Side-chain changes in a nanobody designed against GspB

The starting design is a 123-residue nanobody set against a mostly strand-and-loop surface of its target, a GspB C-terminal domain-containing protein from the type II secretion system of Pseudomonadota.

Target sequence: MRFSDLPVEVQVEIPKLQITVHAYSPVPKERLVGINDLLLREGGSVSPDLKLEQITPDGMVMTYKGYRFRRGVR

Starting nanobody: QVQLVESGGGLAQAGGSLRLSCAASGRTSSIDLIAWFRQPPGKEREFVAAGLWDSTVTYYADSVKGRFTISRDNAKNTVYLQMNSLKPEDTAVYYCAALPKNWKTFSRSDDYWGQGTQVTVSS

Predicted structure:
Amino acid sequence: MRFSDLPVEVQVEIPKLQITVHAYSPVPKERLVGINDLLLREGGSVSPDLKLEQITPDGMVMTYKGYRFRRGVR
Amino acid sequence: QVQLVESGGGLAQAGGSLRLSCAASGRTSSIDLIAWFRQPPGKEREFVAAGLWDSTVTYYADSVKGRFTISRDNAKNTVYLQMNSLKPEDTAVYYCAALPKNWKTFSRSDDYWGQGTQVTVSS
Repeated sequence: MRFSDLPVEVQVEIPKLQITVHAYSPVPKERLVGINDLLLREGGSVSPDLKLEQITPDGMVMTYKGYRFRRGVR
Repeated sequence: QVQLVESGGGLAQAGGSLRLSCAASGRTSSIDLIAWFRQPPGKEREFVAAGLWDSTVTYYADSVKGRFTISRDNAKNTVYLQMNSLKPEDTAVYYCAALPKNWKTFSRSDDYWGQGTQVTVSS
């Protein structure tokens, strides 16, 4: 599901995520994203409850308190 | 542990160039990636550019693409940030960081290396 498909109560708990860099590659170790003042690889955490599960060619897949959602790079 | 020393900052005119250096020492074989961040006056630290230690793969924030270039001198364990076409908005303290192998999340609260080097660009 997309971020906008999450329950509104969940959406308001997730802080604004500003994507500063998004790099996809078929080689997993070359993937990274920058979110706010953080750099992350797949499996990293933005916060205790918000994890980066997968970097995709056009965005990423994240999990928050059991909700799995995707978002773009804008 | 890895020690990092930034240098090369200074005063430049708009349109000018500077080259920053990030000299690494210690257990440099443990480095996965060298990243440059900057903190403009009164603003949050922001990502600038990064390069993998063991390959030529590099990454750039959109605001610096085409103007900044990362390179490395392997004999000196030094990463350079060549900054061309400087703008006043590039004014910041620039920091380098060495991210260890197996890192998953890196933040300013992690073991940050280096004291930073000031870059000031006048119009």

Residues are numbered sequentially along each chain, without an antibody numbering scheme. The nanobody's CDR3 runs alongside target residues Leu39 to Ser45, CDR2 rests on Ala23, Glu30 and Leu32, and Asp32 of CDR1 forms a salt bridge with target Arg41. Framework residues Phe37 and Phe47 cover target Leu39, with Phe47 also reaching Val21.

All structures and binding outcomes here are predictions, untested by experiment. Each step changes the parent, meaning the best design so far, and is compared with it.

The first step is Y59F in CDR2, where Tyr59 lies against target Ala23, Glu30 and Leu32 and hydrogen-bonds to the Glu30 backbone. Predicted affinity is essentially unchanged, and the parent stays. Phenylalanine loses the hydrogen bond but keeps the other contacts, suggesting that the ring matters more than the hydroxyl.

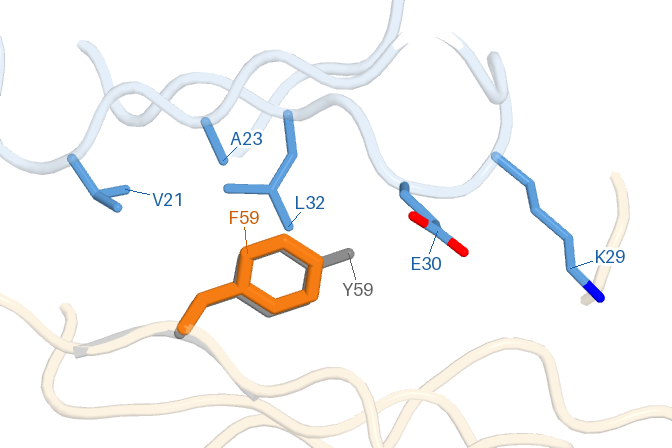
Y59F near target Ala23, Glu30 and Leu32, with the old side chain gray, the new one orange and target residues blue. In every panel, a dashed line is a polar contact in that particular model; the text follows the consensus of the predictions, so the two can differ.

Step 2, Y59D, replaces the same tyrosine with a short acid. This is predicted to destabilize the complex greatly and is dropped. Asp59 reaches only target Ala23. It probably leaves the nonpolar patch poorly covered while bringing a negative charge near Glu30.

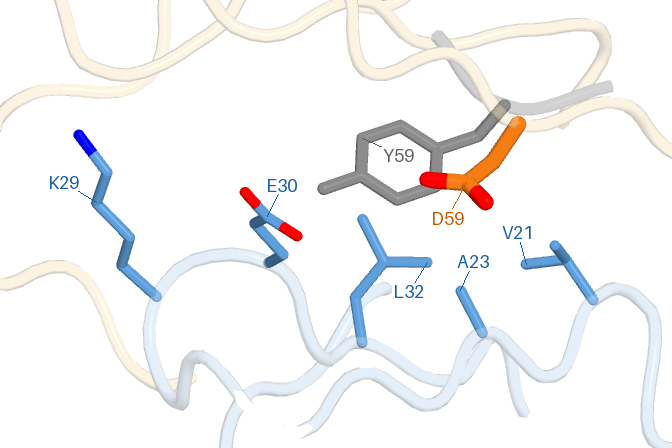
Y59D with target Ala23, Glu30 and Leu32.

In step 3, W103M replaces a CDR3 tryptophan that rests on target Leu39, Leu40 and Arg41. Computed binding holds about level, so the parent is kept. Met103 only grazes Arg41, the nanobody's Lys104 now leans on that arginine, and Tyr59 loses its packing against Glu30. The large ring appears dispensable, perhaps because its neighbor compensates.

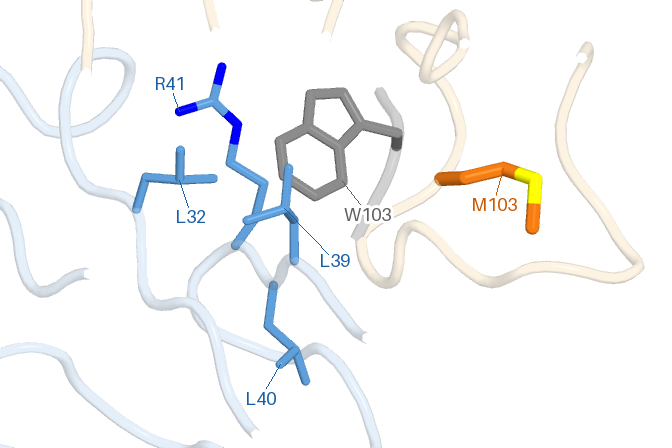
W103M with target Leu39, Leu40 and Arg41.

Step 4 makes L33M in CDR1, where the leucine only brushes target Leu32 and Leu39. Predicted affinity increases, and this design becomes the parent. Met33 settles against Leu32, probably because its longer, flexible side chain reaches a nonpolar surface that the branched leucine could not cover.

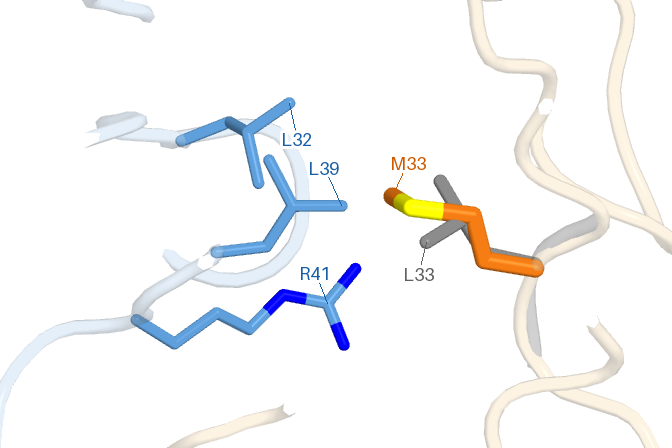
L33M with target Leu32, Leu39 and Arg41.

Step 5 combines D32L, V57H, Y59I and S107T. In the parent, Asp32 pairs with target Arg41, Val57 touches Glu30, Tyr59 covers its patch, and Ser107 skims Leu38. Computed binding goes down sharply, and the set is discarded. The new leucine touches Arg41 without a salt bridge, His57 still meets Glu30, and Ile59 keeps Ala23 and Leu32 but loses Glu30. Thr107 gains contact with Leu38, while the nanobody's Leu52 and Lys101 engage Glu30 and Arg41, respectively. The lost salt bridge and ring are plausible causes, though neither is isolated here.

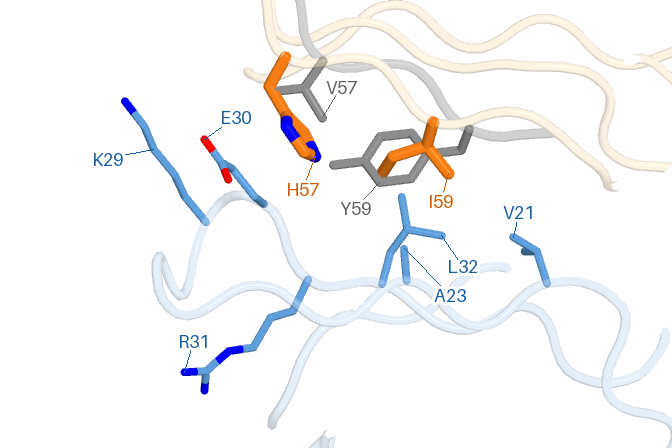
Y59I and V57H with target Ala23, Glu30 and Leu32.

Step 6 is F106L in CDR3, where Phe106 holds target Leu39 through a hydrogen bond between backbones. The change is predicted to stabilize the complex and is carried forward. Leu106 keeps that bond and adds side-chain contact with Leu39, so the smaller aliphatic group seems to fit better than the rigid ring.

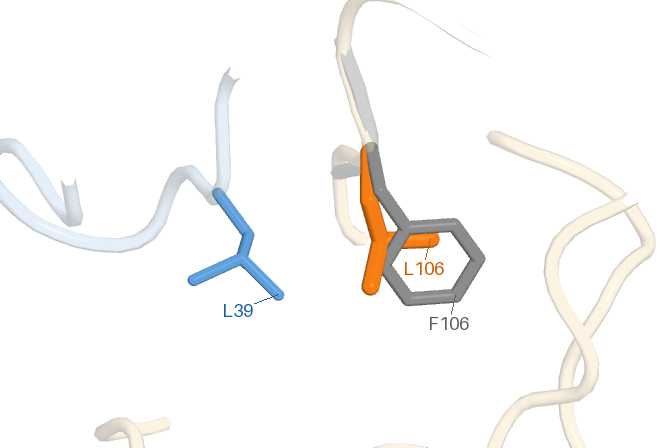
F106L with target Leu39.

Step 7 brings together L52Y, V57L, Y59F and K104Y. Beforehand, Leu52 lightly touches target Lys29, Glu30 and Arg41, Val57 and Tyr59 both meet Glu30, and Lys104 bonds backbone to backbone with Arg41 while lying against Gly43. Predicted affinity decreases, leaving the parent in place. Tyr52 rests on Lys29 and hydrogen-bonds to its backbone and to Arg41. Leu57 and Tyr104 preserve the earlier contacts, but Phe59 lacks its hydrogen bond and the nanobody's Met33 comes away from Leu32. That last loss may outweigh the new bonds, although no single change can be blamed.

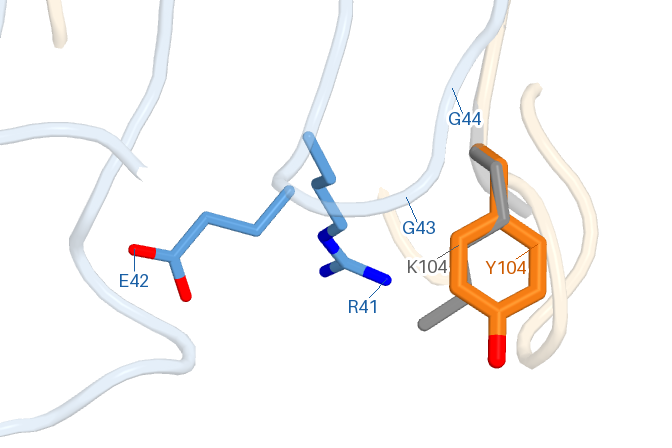
K104Y with target Arg41, Glu42 and Gly43.

In step 8, K104L alone replaces the lysine beside target Arg41 and Gly43. There is no appreciable shift in computed binding, and the change is not kept. Leu104 makes the same contacts, as might be expected where the hydrogen bond comes from the main chain and needs no charge.

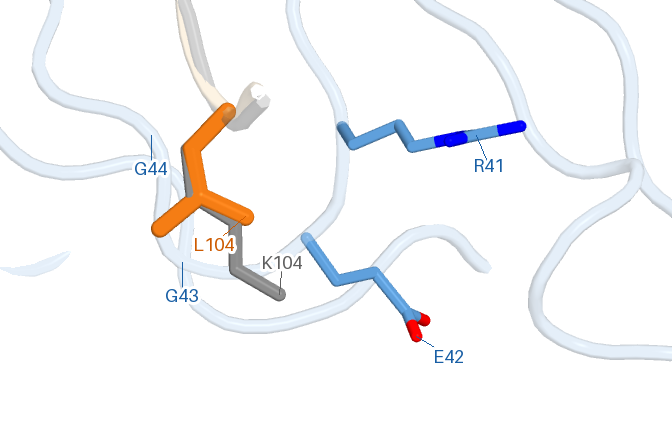
K104L with target Arg41, Glu42 and Gly43.

Step 9 is T105V, at a CDR3 threonine that contacts target Leu40 and hydrogen-bonds to the Ser45 backbone. Predicted affinity remains about the same, as does the parent. The similarly shaped valine keeps Leu40 but loses the bond, which apparently contributes little net stability.

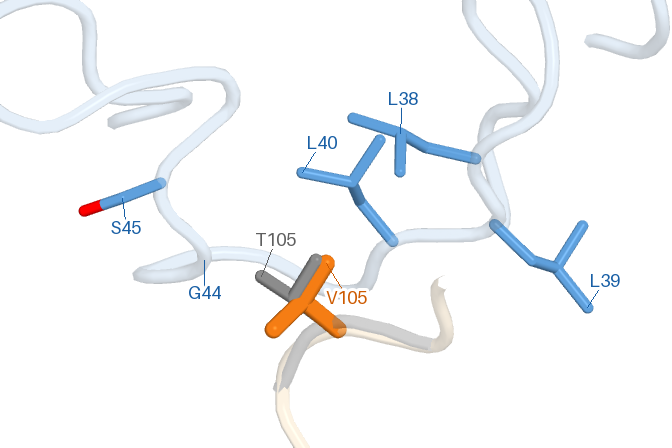
T105V with target Leu40 and Ser45.

Step 10, S107E, puts an acid where the serine makes glancing contact with target Leu38. The complex is predicted to be about as stable as before, and the serine stays. Glu107 also only skims Leu38, suggesting a peripheral position with room for a charge.

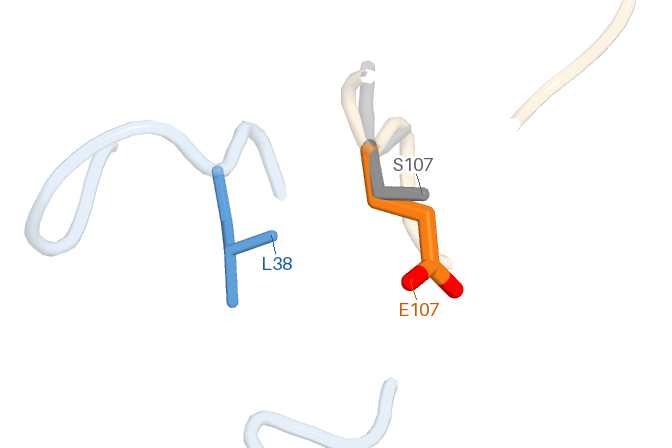
S107E with target Leu38.

Step 11 makes A35L in CDR1, where the alanine has only slight contact with target Leu39. Computed binding goes down steeply, so the change is rejected. Leu35 engages Leu39 no more closely, and the contacts do not explain the loss. Crowding within the nanobody is one possibility.

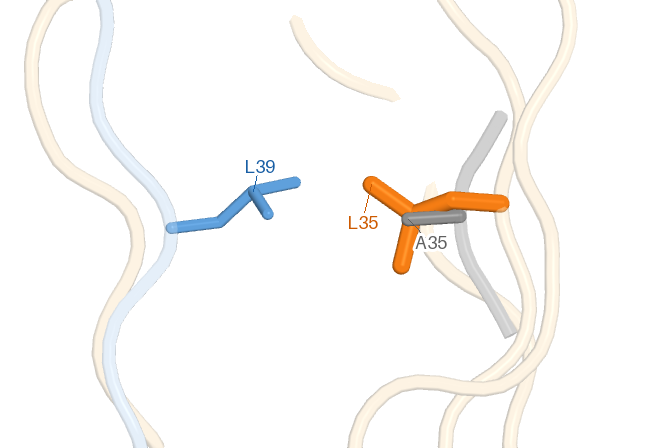
A35L with target Leu39.

Step 12 combines K104G, T105V, L106F and S109R in CDR3. The parent's Lys104 meets target Arg41 and Gly43, Thr105 meets Leu40 and Ser45, Leu106 holds Leu39, and Ser109 has no lasting target contact. A large decrease in predicted affinity rules the set out. The bonds between backbones survive, but Gly104 loses Gly43 and Phe106 gives up the side-chain contact with Leu39. Val105 trades Ser45 for Leu38, Arg109 finds no partner, and the nanobody's Glu44 no longer sits near the like-charged target Asp37. Reversing step 6 probably contributes, and glycine may also loosen the loop.

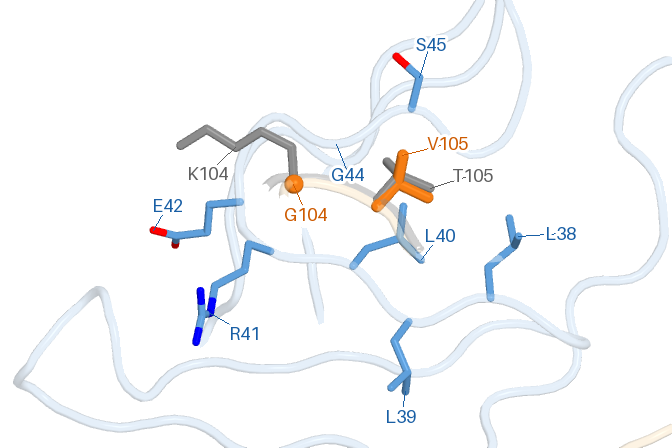
K104G and T105V with target Leu38, Leu40, Arg41 and Ser45.

Step 13 is Y59L, again at the tyrosine spanning target Ala23, Glu30 and Leu32. It is predicted to destabilize the complex severely, and tyrosine is retained. Leu59 keeps Ala23 and Leu32 but loses Glu30, which the nanobody's Leu52 now touches. Since phenylalanine was tolerated, the site seems to need the length and flat face of a ring, beyond mere hydrophobicity.

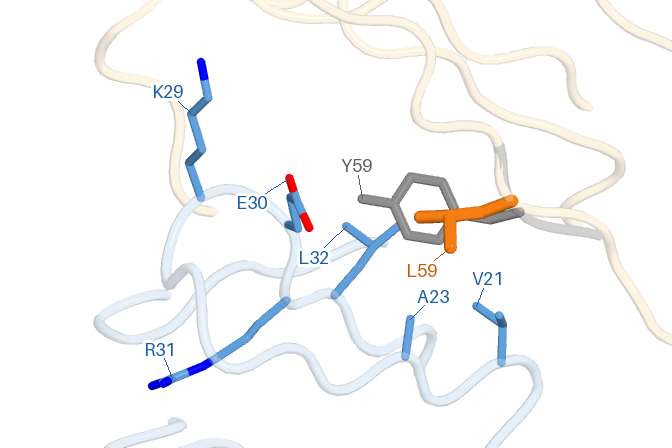
Y59L with target Ala23, Glu30 and Leu32.

Step 14 makes W103R, K104L, T105V and D111G. In this parent, Trp103 lies against target Leu32, Leu39, Leu40 and Arg41, Lys104 against Arg41 and Gly43, and Thr105 against Leu40 and Ser45, while Asp111 has no stable target contact. Computed binding goes up, and all four changes enter the parent. Neither Arg103 nor Gly111 holds the target. Leu104 keeps its backbone bond and spreads over Arg41, Gly43 and Gly44, Val105 covers Leu38, Leu40 and Gly44, and the nanobody's Leu52 meets Glu30. K104L and T105V were each neutral alone, so removing the tryptophan may let them settle closer, but the gain can be credited only to the set.

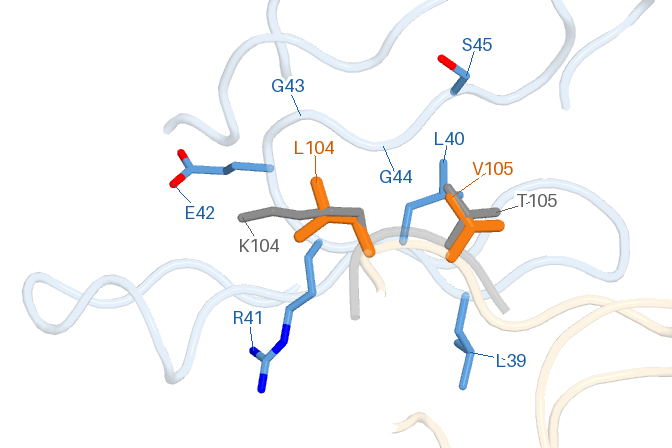
K104L and T105V with target Leu40, Arg41, Gly43 and Gly44.

Step 15 combines V57L, Y59V, L99D and R108E. Val57 starts against target Glu30, and Tyr59 bonds to that residue's backbone while covering Ala23 and Leu32. In CDR3, Leu99 brushes Arg41 and Arg108 brushes Asp37. Predicted affinity decreases markedly, and the parent stands. Leu57 keeps Glu30, but Val59 touches only Val21, Asp99 stays marginal to Arg41, and Glu108 lies near the like-charged Asp37. Target Leu39 gains the nanobody's Met33 and loses Phe37. Ring loss and charge repulsion are likely, though unseparated, causes.

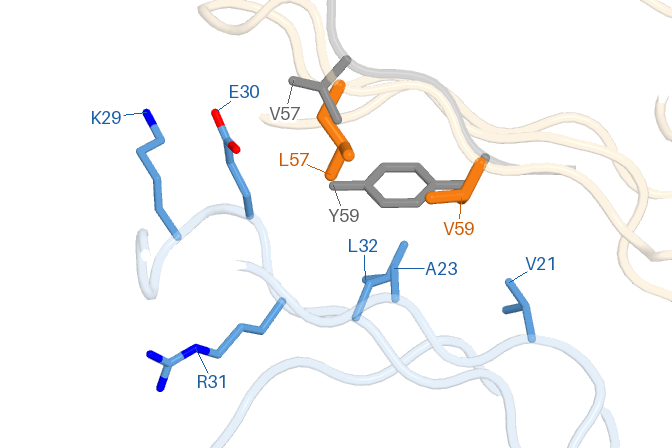
Y59V and V57L with target Val21, Ala23, Glu30 and Leu32.

Step 16 is L104R, replacing the leucine that spans target Arg41, Gly43 and Gly44. Computed binding hardly moves, and leucine is kept. Arg104 preserves the backbone bond and the contacts with Arg41 and Gly43, losing Gly44 as the neighboring Val105 gains Ser45. Its long aliphatic stem probably substitutes for leucine.

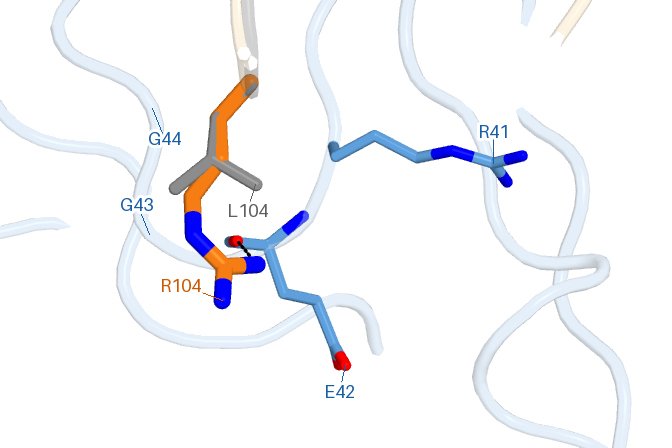
L104R with target Arg41, Gly43 and Gly44.

The best design is that of step 14, carrying L33M, W103R, K104L, T105V, F106L and D111G. Its interface is modelled with confidence, and its predicted affinity is far above that of the start.

Final nanobody: QVQLVESGGGLAQAGGSLRLSCAASGRTSSIDMIAWFRQPPGKEREFVAAGLWDSTVTYYADSVKGRFTISRDNAKNTVYLQMNSLKPEDTAVYYCAALPKNRLVLSRSDGYWGQGTQVTVSS

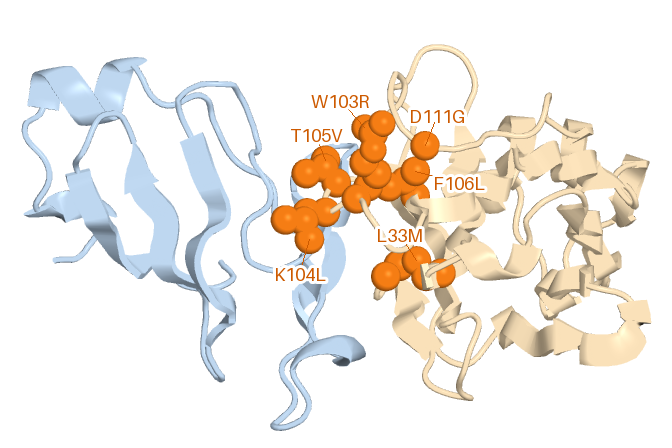
The final complex, with the target pale blue, the nanobody pale orange and side chains that differ from the start as orange spheres.

For this target, the predictions favor nonpolar cover of Ala23, Leu32 and Leu39, together with CDR3 backbone bonds to Leu39 and Arg41. On the nanobody, they favor an aromatic ring at 59, methionine at 33, leucine at 106 and a small residue at 35. Position 104 accepts lysine, leucine or arginine, 105 accepts threonine or valine, and 103 need not be tryptophan. The best design also retains Phe37, Phe47 and the Asp32 salt bridge, none of them tested alone. The predictions argue most clearly against an acidic or aliphatic residue at 59 and leucine at 35. Glycine at 104 and an acid at 108, near target Asp37, also warrant caution, though both were tried only in combination.